A helical minibinder against a Chloroflexota lipase

The surface that the binder covered on this Chloroflexota lipase lay mostly toward the C-terminal end of the target chain. It combined a nonpolar patch of leucine, alanine, proline and tyrosine with a charged stretch carrying aspartate and arginines, bordered by loops with further hydrophobic side chains. The structures and outcomes described here were all computed predictions, and none was tested by experiment.

Target sequence: MNEKRAADSGSIPVVLVPGWLDNANKMGSLATFLRKEGFATLILSPQPSDGSVPVETLAGQLAEEIERRFAPGQMIDFVGFSMGGLIGRAYLHWMGGSERIRRFVTISTPHRGAIGGRLAWQPALRQMVPDSPFITSLNENLDDLSSRPFLSIWTPLDLTVVPADSSVLPVGEARRIINPAHALMVYDRRVQRAVAEFLAEA

Starting binder, 78 residues: GKQTISVEDAGKLLVLNDEEVQAMLRIARILVRAHEAGRPPPPFTPEQIADFQRIQARFDDDDAFDRFNERIVERAKQ

The predicted pose of the binder on its target:
């Protein structure tokens, strides 16, 4: 009962999706923070997270779990970390997510790709290279992002998403938070606070 | 003459001890080394995550934490 969201929020659950090489534990600190702020949370961690399967396969798992966990017509808010944000976008654009997602939040997600060719040896990592067919397809039409509240949180010090501003799209809101480590963004209280504030807005 | 440290410098010196600075530097060096080697960084340990959150909690001012983070990354690149 202590984790219930305030009644005026309508009890919209927040689905949290971690990134590459992550599991559900990655989102635990953020989920705890949001629950203390009154949000109902559910962490969904498509597997394998090591990049060995395409992002669309992981998005299909996400879509299936959302349909299993929530009644038809139940809206959700979505928060994706890193690759988890691209999983969320594939779901949003291509797998029925546009009918489910109220607010869309990404944390250090390479929306325009990451140039780390050293990370492109697995299918999902190759998909996240700039100008890949996957990235090009995601960004061909941004209407599903611009038609709903969308927040992209990013760090200019990011050494995993390079260039760091690949997290920025010309729609929605971009929010800079200066953190020395891509993988620590979800543990940063300023990131957690920005997420909670954004999800609580009208 | 008398050396008066800046408000920013005094705040930084009073907030963190050398061990805390080294803990953050180790985190940043892991990222810099992985980036230079063209390899993904290893997952951070629960202890490193706890260190990050504990050290952040020592800052009352987000701008001060921003400046600290920038300096840590610059030093890690050296």
């Amino acid at each position: 009962m202590n984790e219930k969201r305030a009644a005026d929020s309508g009890s919209i659950p927040v689905v949290l999706v971690p990134g590459w090489l992550d599991n559900a534990n990655k989102m635990g600190s953020l989920a705890t923070f949001l629950r203390k702020e009154g949000f109902a949370t559910l962490i969904l961690s498509p597997q394998p997270s090591d990049g060995s399967v395409p992002v669309e396969t992981l998005a299909g798992q996400l879509a299936e779990e959302i349909e299993r966990r929530f009644a038809p017509g139940q809206m959700i808010d979505f928060v994706g970390f890193s690759m988890g944000g691209l999983i969320g976008r594939a779901y949003l654009h291509w797998m029925g997510g546009s009918e489910r997602i109220r607010r869309f939040v990404t944390i250090s997600t390479p929306h325009r790709g990451a140039i780390g060719g050293r990370l492109a040896w697995q299918p999902a990592l190759r998909q996240m290279v700039p100008d890949s067919p996957f990235i090009t397809s995601l960004n061909e039409n941004l209407d599903d992002l611009s038609s709903r509240p969308f927040l992209s949180i990013w760090t200019p010090l990011d050494l995993t998403v390079v260039p760091a501003d690949s997290s920025v799209l010309p729609v929605g809101e971009a929010r800079r938070i200066i953190n020395p480590a891509h993988a620590l963004m979800v543990y940063d209280r300023r990131v957690q606070r920005a997420v909670a504030e954004f999800l609580a807005e009208a | 003459g008398k050396q008066t440290i800046s408000v920013e410098d005094a705040g930084k010196l009073l907030v963190l001890n050398d061990e805390e600075v080294q803990a953050m530097l180790r985190i940043a060096r892991i990222l810099v080394r992985a980036h230079e080697a063209g390899r993904p960084p290893p997952p951070f340990t629960p202890e490193q995550i706890a260190d990050f959150q504990r050290i952040q909690a020592r800052f009352d001012d987000d701008d001060a934490f921003d400046r600290f983070n920038e300096r840590i990354v610059e030093r890690a690149k050296q």

The binder's first helix and the loop after it lay against target W20, L159, V162, A181, A183 and L184. Its second helix crossed the region from target L184 to R189, and its third met target I178, P180, R190 and R193. Every mutation was made in the binder, and each mutant was compared with the reference, the best design up to that point, which was initially the starting binder.

The first mutant, F65H, changed a phenylalanine in the third helix that rested against target R190. Predicted affinity fell sharply. The histidine still met R190, but the binder shifted, and its Q56 lost hydrogen bonds to target D188 and the R189 backbone, along with its packing against R189. A smaller, more polar ring probably braced this part of the interface less well.

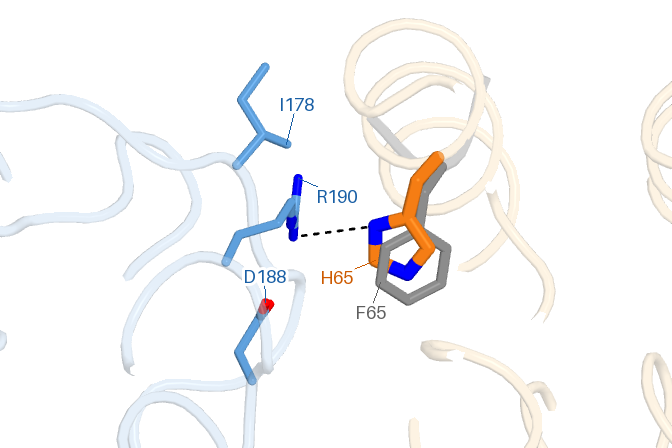
F65H near target I178, D188 and R190, with the old side chain in gray, the new one in orange and the target's residues in blue. Throughout, dashed lines are the polar contacts of just the one model drawn; a bond that most other predictions lack is treated as absent in the text.

L31P replaced a leucine in the first helix that lay against target A181. This mutant came out far behind in the prediction, and no reliable binding pose emerged. Proline lacks the backbone NH needed for helical hydrogen bonding, so it may have distorted the helix as well as removing a nonpolar contact.

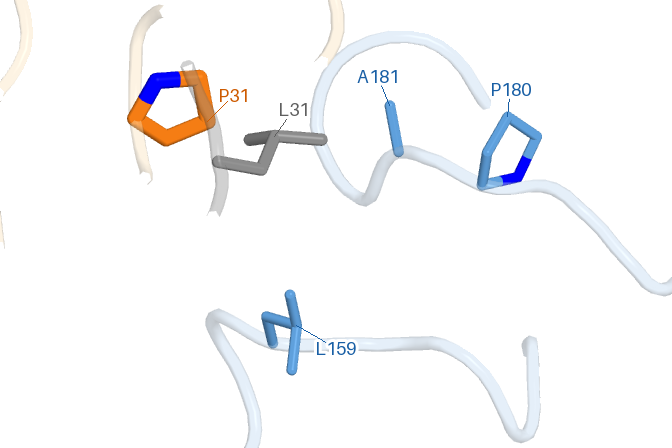
L31P laid onto the reference's pose, beside target L159, P180 and A181.

One turn earlier in that helix, I27M altered an isoleucine in contact with target L184. Predicted affinity was essentially unchanged, and the isoleucine was kept. Methionine only grazed L184, and binder F52 lost its contact with target N179. The position apparently tolerated a looser fit from another nonpolar side chain.

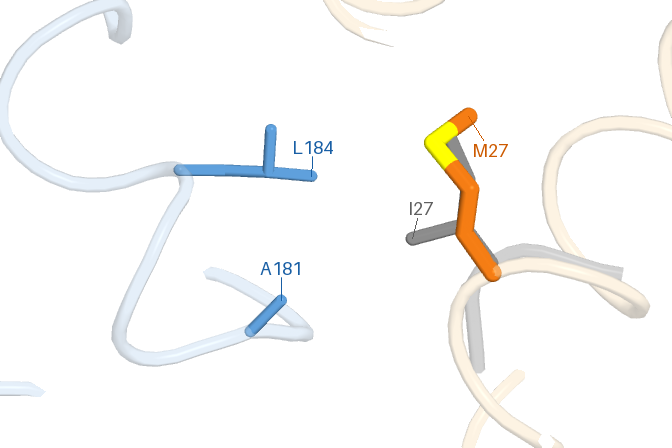
I27M beside target A181 and L184.

Q53S shortened a glutamine in the second helix that lay against target Y187 and hydrogen-bonded to its backbone and to target S29. The mutant finished about level in the prediction and was not adopted. Serine made neither bond and scarcely reached Y187. Binder F59 also lost its backbone hydrogen bond to target R189, while binder D66 gained a bond to the backbone of target I178. The glutamine's bonds may have been worth little, as is common where water can supply the same partners.

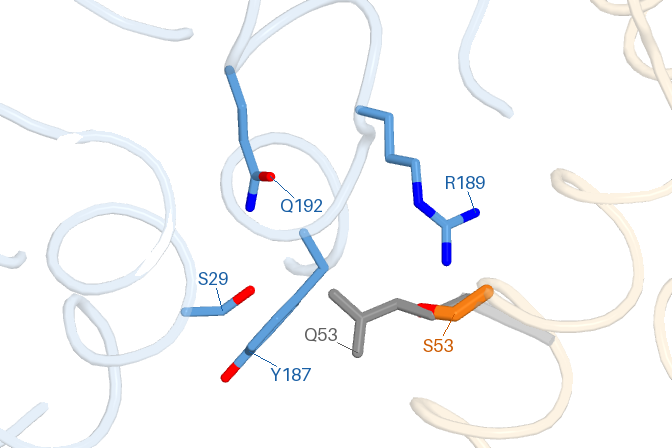
Q53S with target S29, Y187, R189 and Q192.

Next door, F52E put a carboxylate in place of a phenylalanine nestled among target N179, L184, Y187 and D188. Predicted affinity dropped steeply, and the binder could not be placed with confidence. Losing the ring was probably costly in itself, and a negative charge would be poorly suited to a site between a leucine and an aspartate.

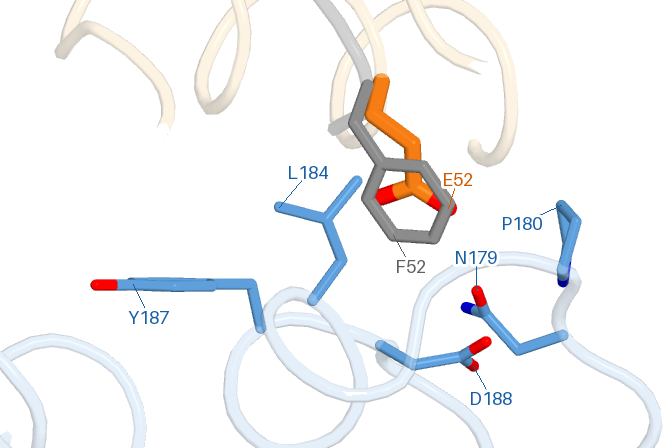
F52E among target N179, P180, L184, Y187 and D188.

F52V exchanged the same ring, with its contacts from target N179 to D188, for a small branched hydrocarbon. It too fell far behind in the prediction and had no dependable pose. Nonpolar character alone was evidently not enough, perhaps because valine was too short to fill the space.

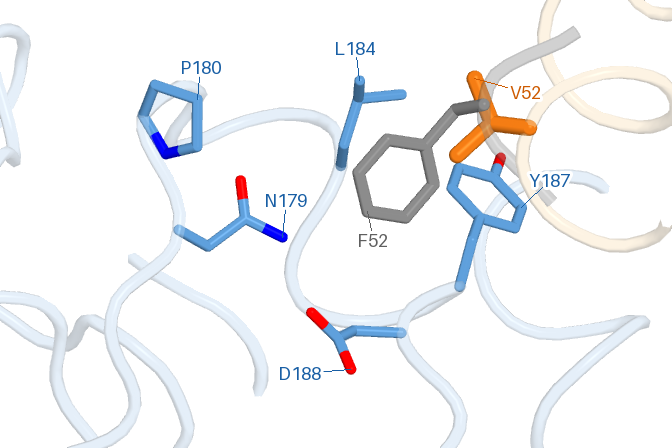
F52V among target N179, P180, L184, Y187 and D188.

With F52W, the phenylalanine in that site gave way to a larger aromatic group. The result was a large fall in predicted affinity. Tryptophan reached target N179, L184 and D188 but not Y187, and binder Q56 lost the hydrogen bond from its backbone to target R189. Together, these substitutions suggested a site closely matched to the size and shape of a phenyl ring.

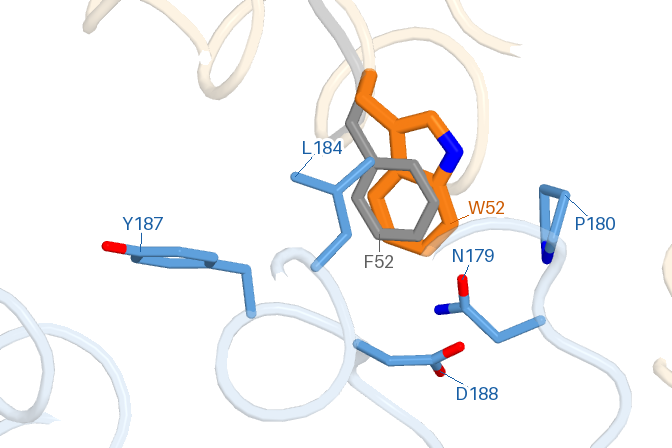
F52W among target N179, P180, L184, Y187 and D188.

G38Y added a side chain in the loop after the first helix, where glycine had made no lasting contact with the target. In the prediction it trailed the reference by a wide margin. The tyrosine found target L119, while binder E70 lost contact with target I178. Glycine can adopt backbone angles that strain other residues, and the turn out of the helix may have depended on that freedom.

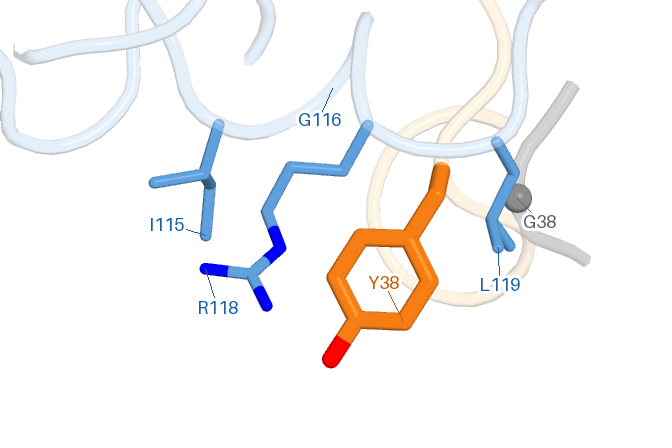
G38Y near target I115, G116, R118 and L119.

In the third helix, D66S replaced an aspartate that lay against target I178 and formed a salt bridge with target R190. Predicted affinity rose, and this mutant became the reference. Serine kept the I178 contact and met R190 through a hydrogen bond. One plausible reading was that a neutral hydroxyl cost less to strip of water beside the nonpolar isoleucine, while still giving the arginine a partner.

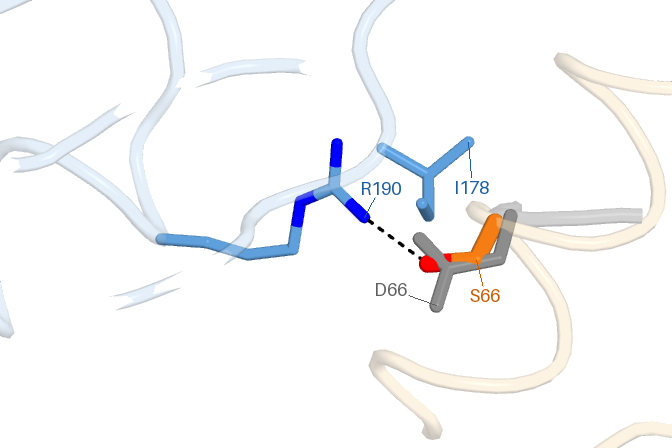
D66S beside target I178 and R190.

A57D, made on the reference now carrying S66, changed an alanine in the second helix that only brushed target R189. It came out behind in the prediction. The aspartate formed a salt bridge with R189, and binder Q53 gained a contact with the same arginine, so the contacts did not account for the loss. An exposed ion pair may have been too weak to repay the exchange of alanine, which favors helices, for aspartate, which does not.

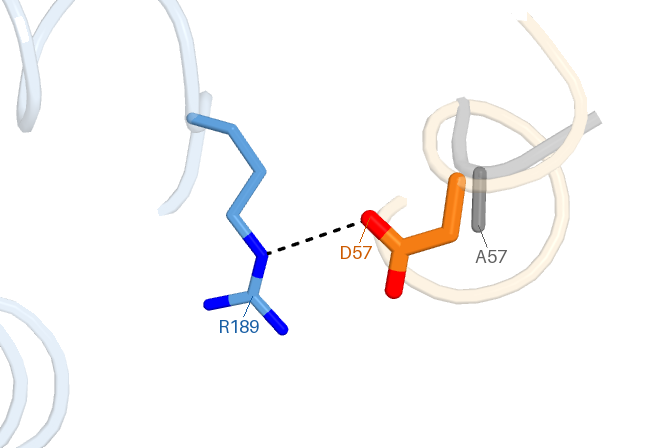
A57D beside target R189.

M24F enlarged a methionine in the first helix that lay just within reach of target P180. Predicted affinity fell a long way. The phenylalanine made no persistent contact with the target, and binder I27 came away from target L184. The rigid ring may have disturbed the binder's own packing where a flexible chain had fitted.

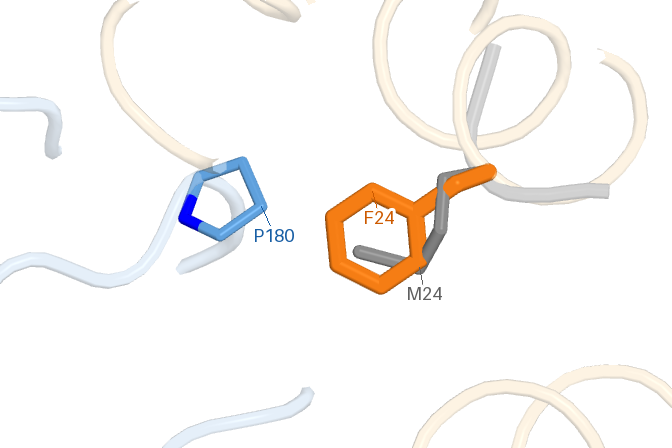
M24F near target P180.

Q56W replaced a glutamine in the second helix that hydrogen-bonded to target D188 and the R189 backbone and rested against both residues. The prediction put this mutant far behind and gave it no trustworthy pose. A glutamine amide can both donate and accept hydrogen bonds, and the bulky indole probably could neither reproduce that arrangement nor fit in its place.

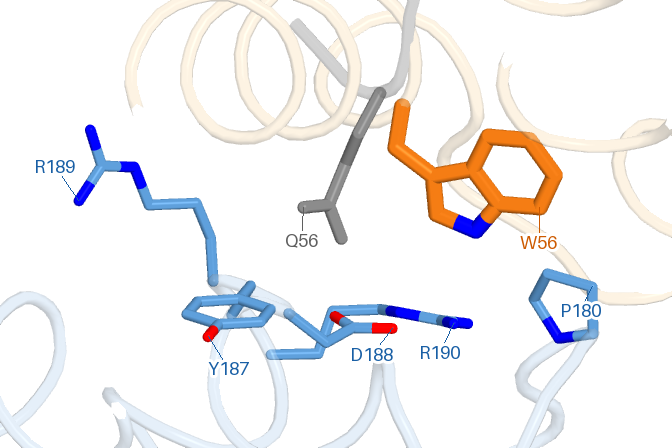
Q56W with target P180, Y187, D188, R189 and R190.

F52W was then made in the S66 background, where the phenylalanine touched target N179, L184 and D188. Once more, predicted affinity dropped heavily. Tryptophan touched the same residues, so the identity of its partners did not explain the result. Strain from accommodating the larger ring remained a reasonable inference.

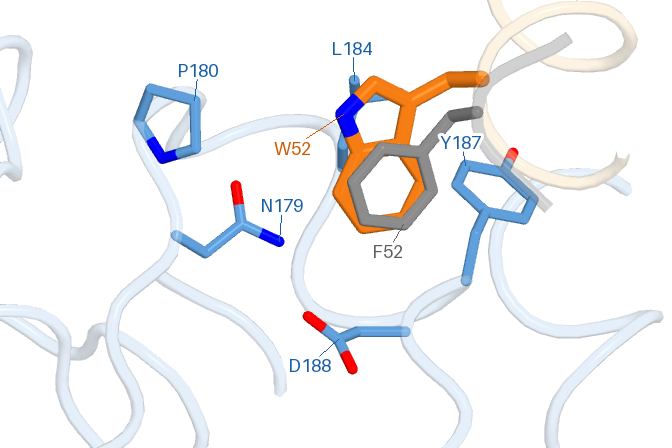
F52W in the S66 background, among target N179, P180, L184, Y187 and D188.

F44I changed a phenylalanine in the loop between the first and second helices that lay across target A181, A183 and L184. The mutant came out ahead in the prediction and became the reference, carrying both I44 and S66. Isoleucine retained A183 and L184 but gave up A181. The gain therefore came without any new partner, and a more compact nonpolar group may simply have sat more comfortably on this patch.

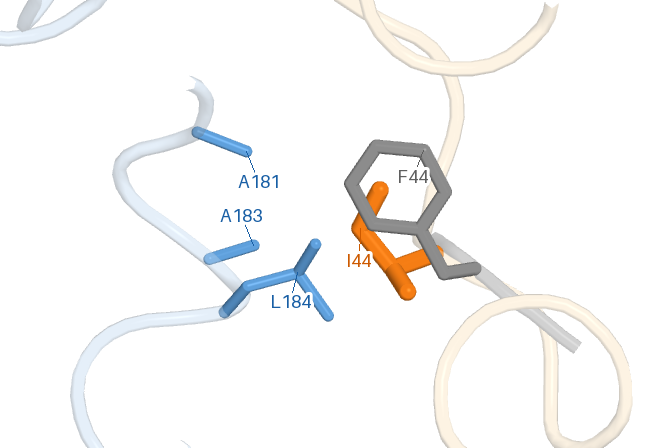
F44I against target A181, A183 and L184.

H35Y altered a histidine in the first helix that rested on target L159 and V162. Predicted affinity fell relative to the new reference. Tyrosine touched both residues, leaving no missing contact to blame, although its longer ring system may have fitted them less well.

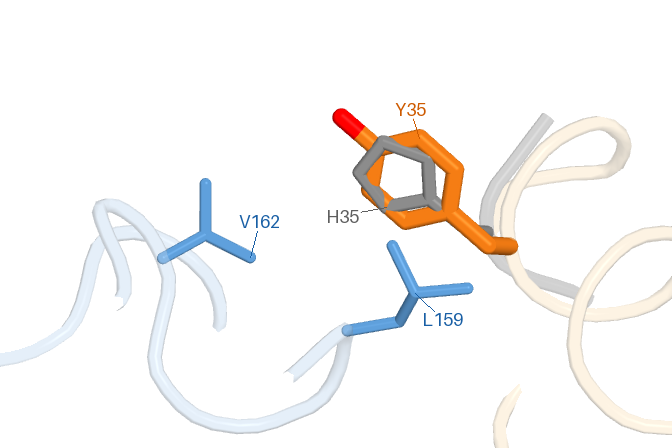
H35Y beside target L159 and V162.

H35F offered the same target residues, L159 and V162, a wholly nonpolar ring in place of histidine. This mutant also ended up behind in the prediction. Both contacts survived, and the result suggested that the tyrosine's hydroxyl had not been the sole difficulty. The size or polar nitrogens of histidine may have mattered even beside hydrophobic partners.

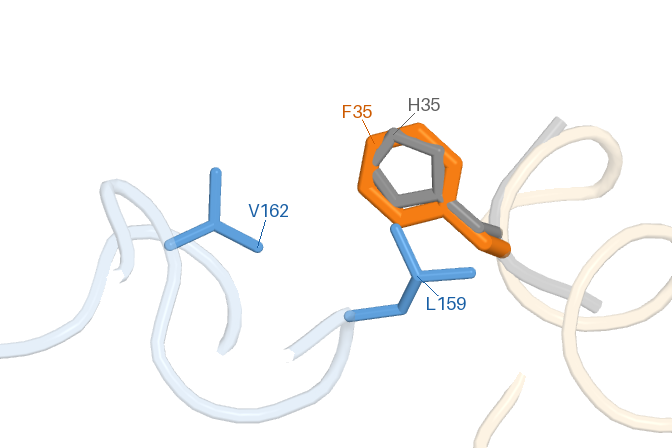
H35F beside target L159 and V162.

F52V was revisited on the reference with I44 and S66, again replacing the ring that met target N179, L184 and D188. The fall in predicted affinity was large. This time a pose was obtained, in which valine reached only L184, binder I27 lost target L184, and binder I44 lost target A183. The phenylalanine thus seemed to support neighboring contacts as well as making its own.

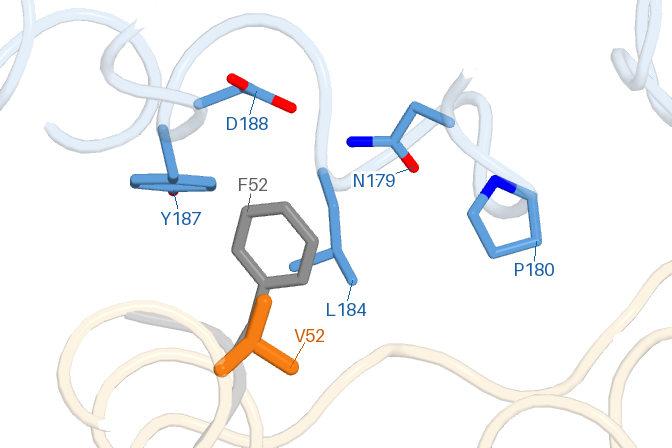
F52V in the I44 and S66 background, among target N179, P180, L184, Y187 and D188.

H35V put a short branched side chain where histidine had spanned target L159 and V162. The prediction placed it behind the reference. Valine kept L159 but did not reach V162. Since both larger rings and this smaller group had lost ground, histidine's particular shape or polarity appeared to suit the position better than added hydrophobicity.

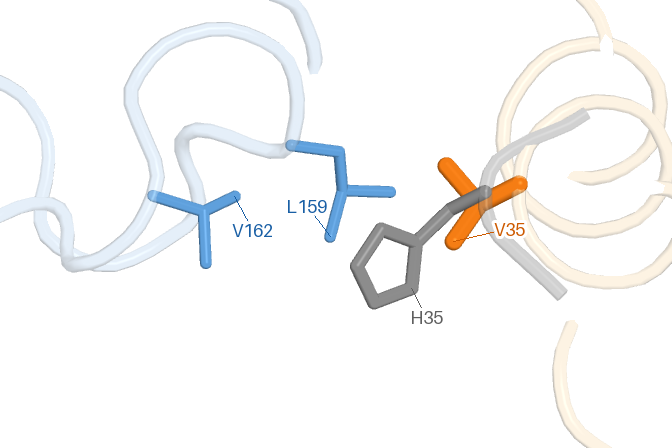
H35V beside target L159 and V162.

The best design overall was F44I+D66S, which came out ahead of the starting binder in the prediction and had a confidently modelled interface.

Final binder sequence: GKQTISVEDAGKLLVLNDEEVQAMLRIARILVRAHEAGRPPPPITPEQIADFQRIQARFDDDDAFSRFNERIVERAKQ

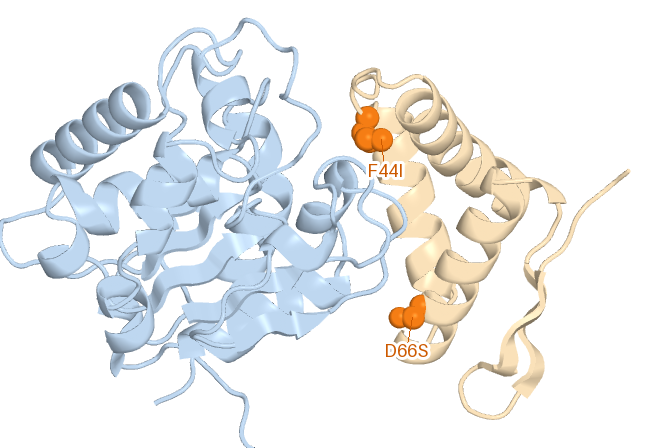
The whole final complex, with the target in pale blue, the binder in pale orange and the side chains changed by F44I+D66S as orange spheres.

For this target, the predictions favored a closely fitted nonpolar center with well-placed polar groups beside it. Binder position 52 called for phenylalanine against target N179, L184 and D188, with smaller, larger and charged replacements all faring much worse. Around it, the preferred binder residues were leucine at 31 against target A181, a compact isoleucine at 44 against target A183 and L184, and histidine at 35 against target L159 and V162. Along the target's charged stretch, the predictions favored binder Q56 bonding to D188 and the R189 backbone, binder F65 resting on R190, and a small neutral hydroxyl at binder position 66 between I178 and R190. Binder positions 27 and 53 each tolerated the substitution tried.

The predictions argued against proline within the first helix, bulky aromatics at binder positions 24, 38 and 56, and aspartate at 57. They also gave no support to adding contacts for their own sake: a mutant that gained a salt bridge lost predicted affinity, while the mutations that raised it each used a smaller side chain and kept most or all of the original partners.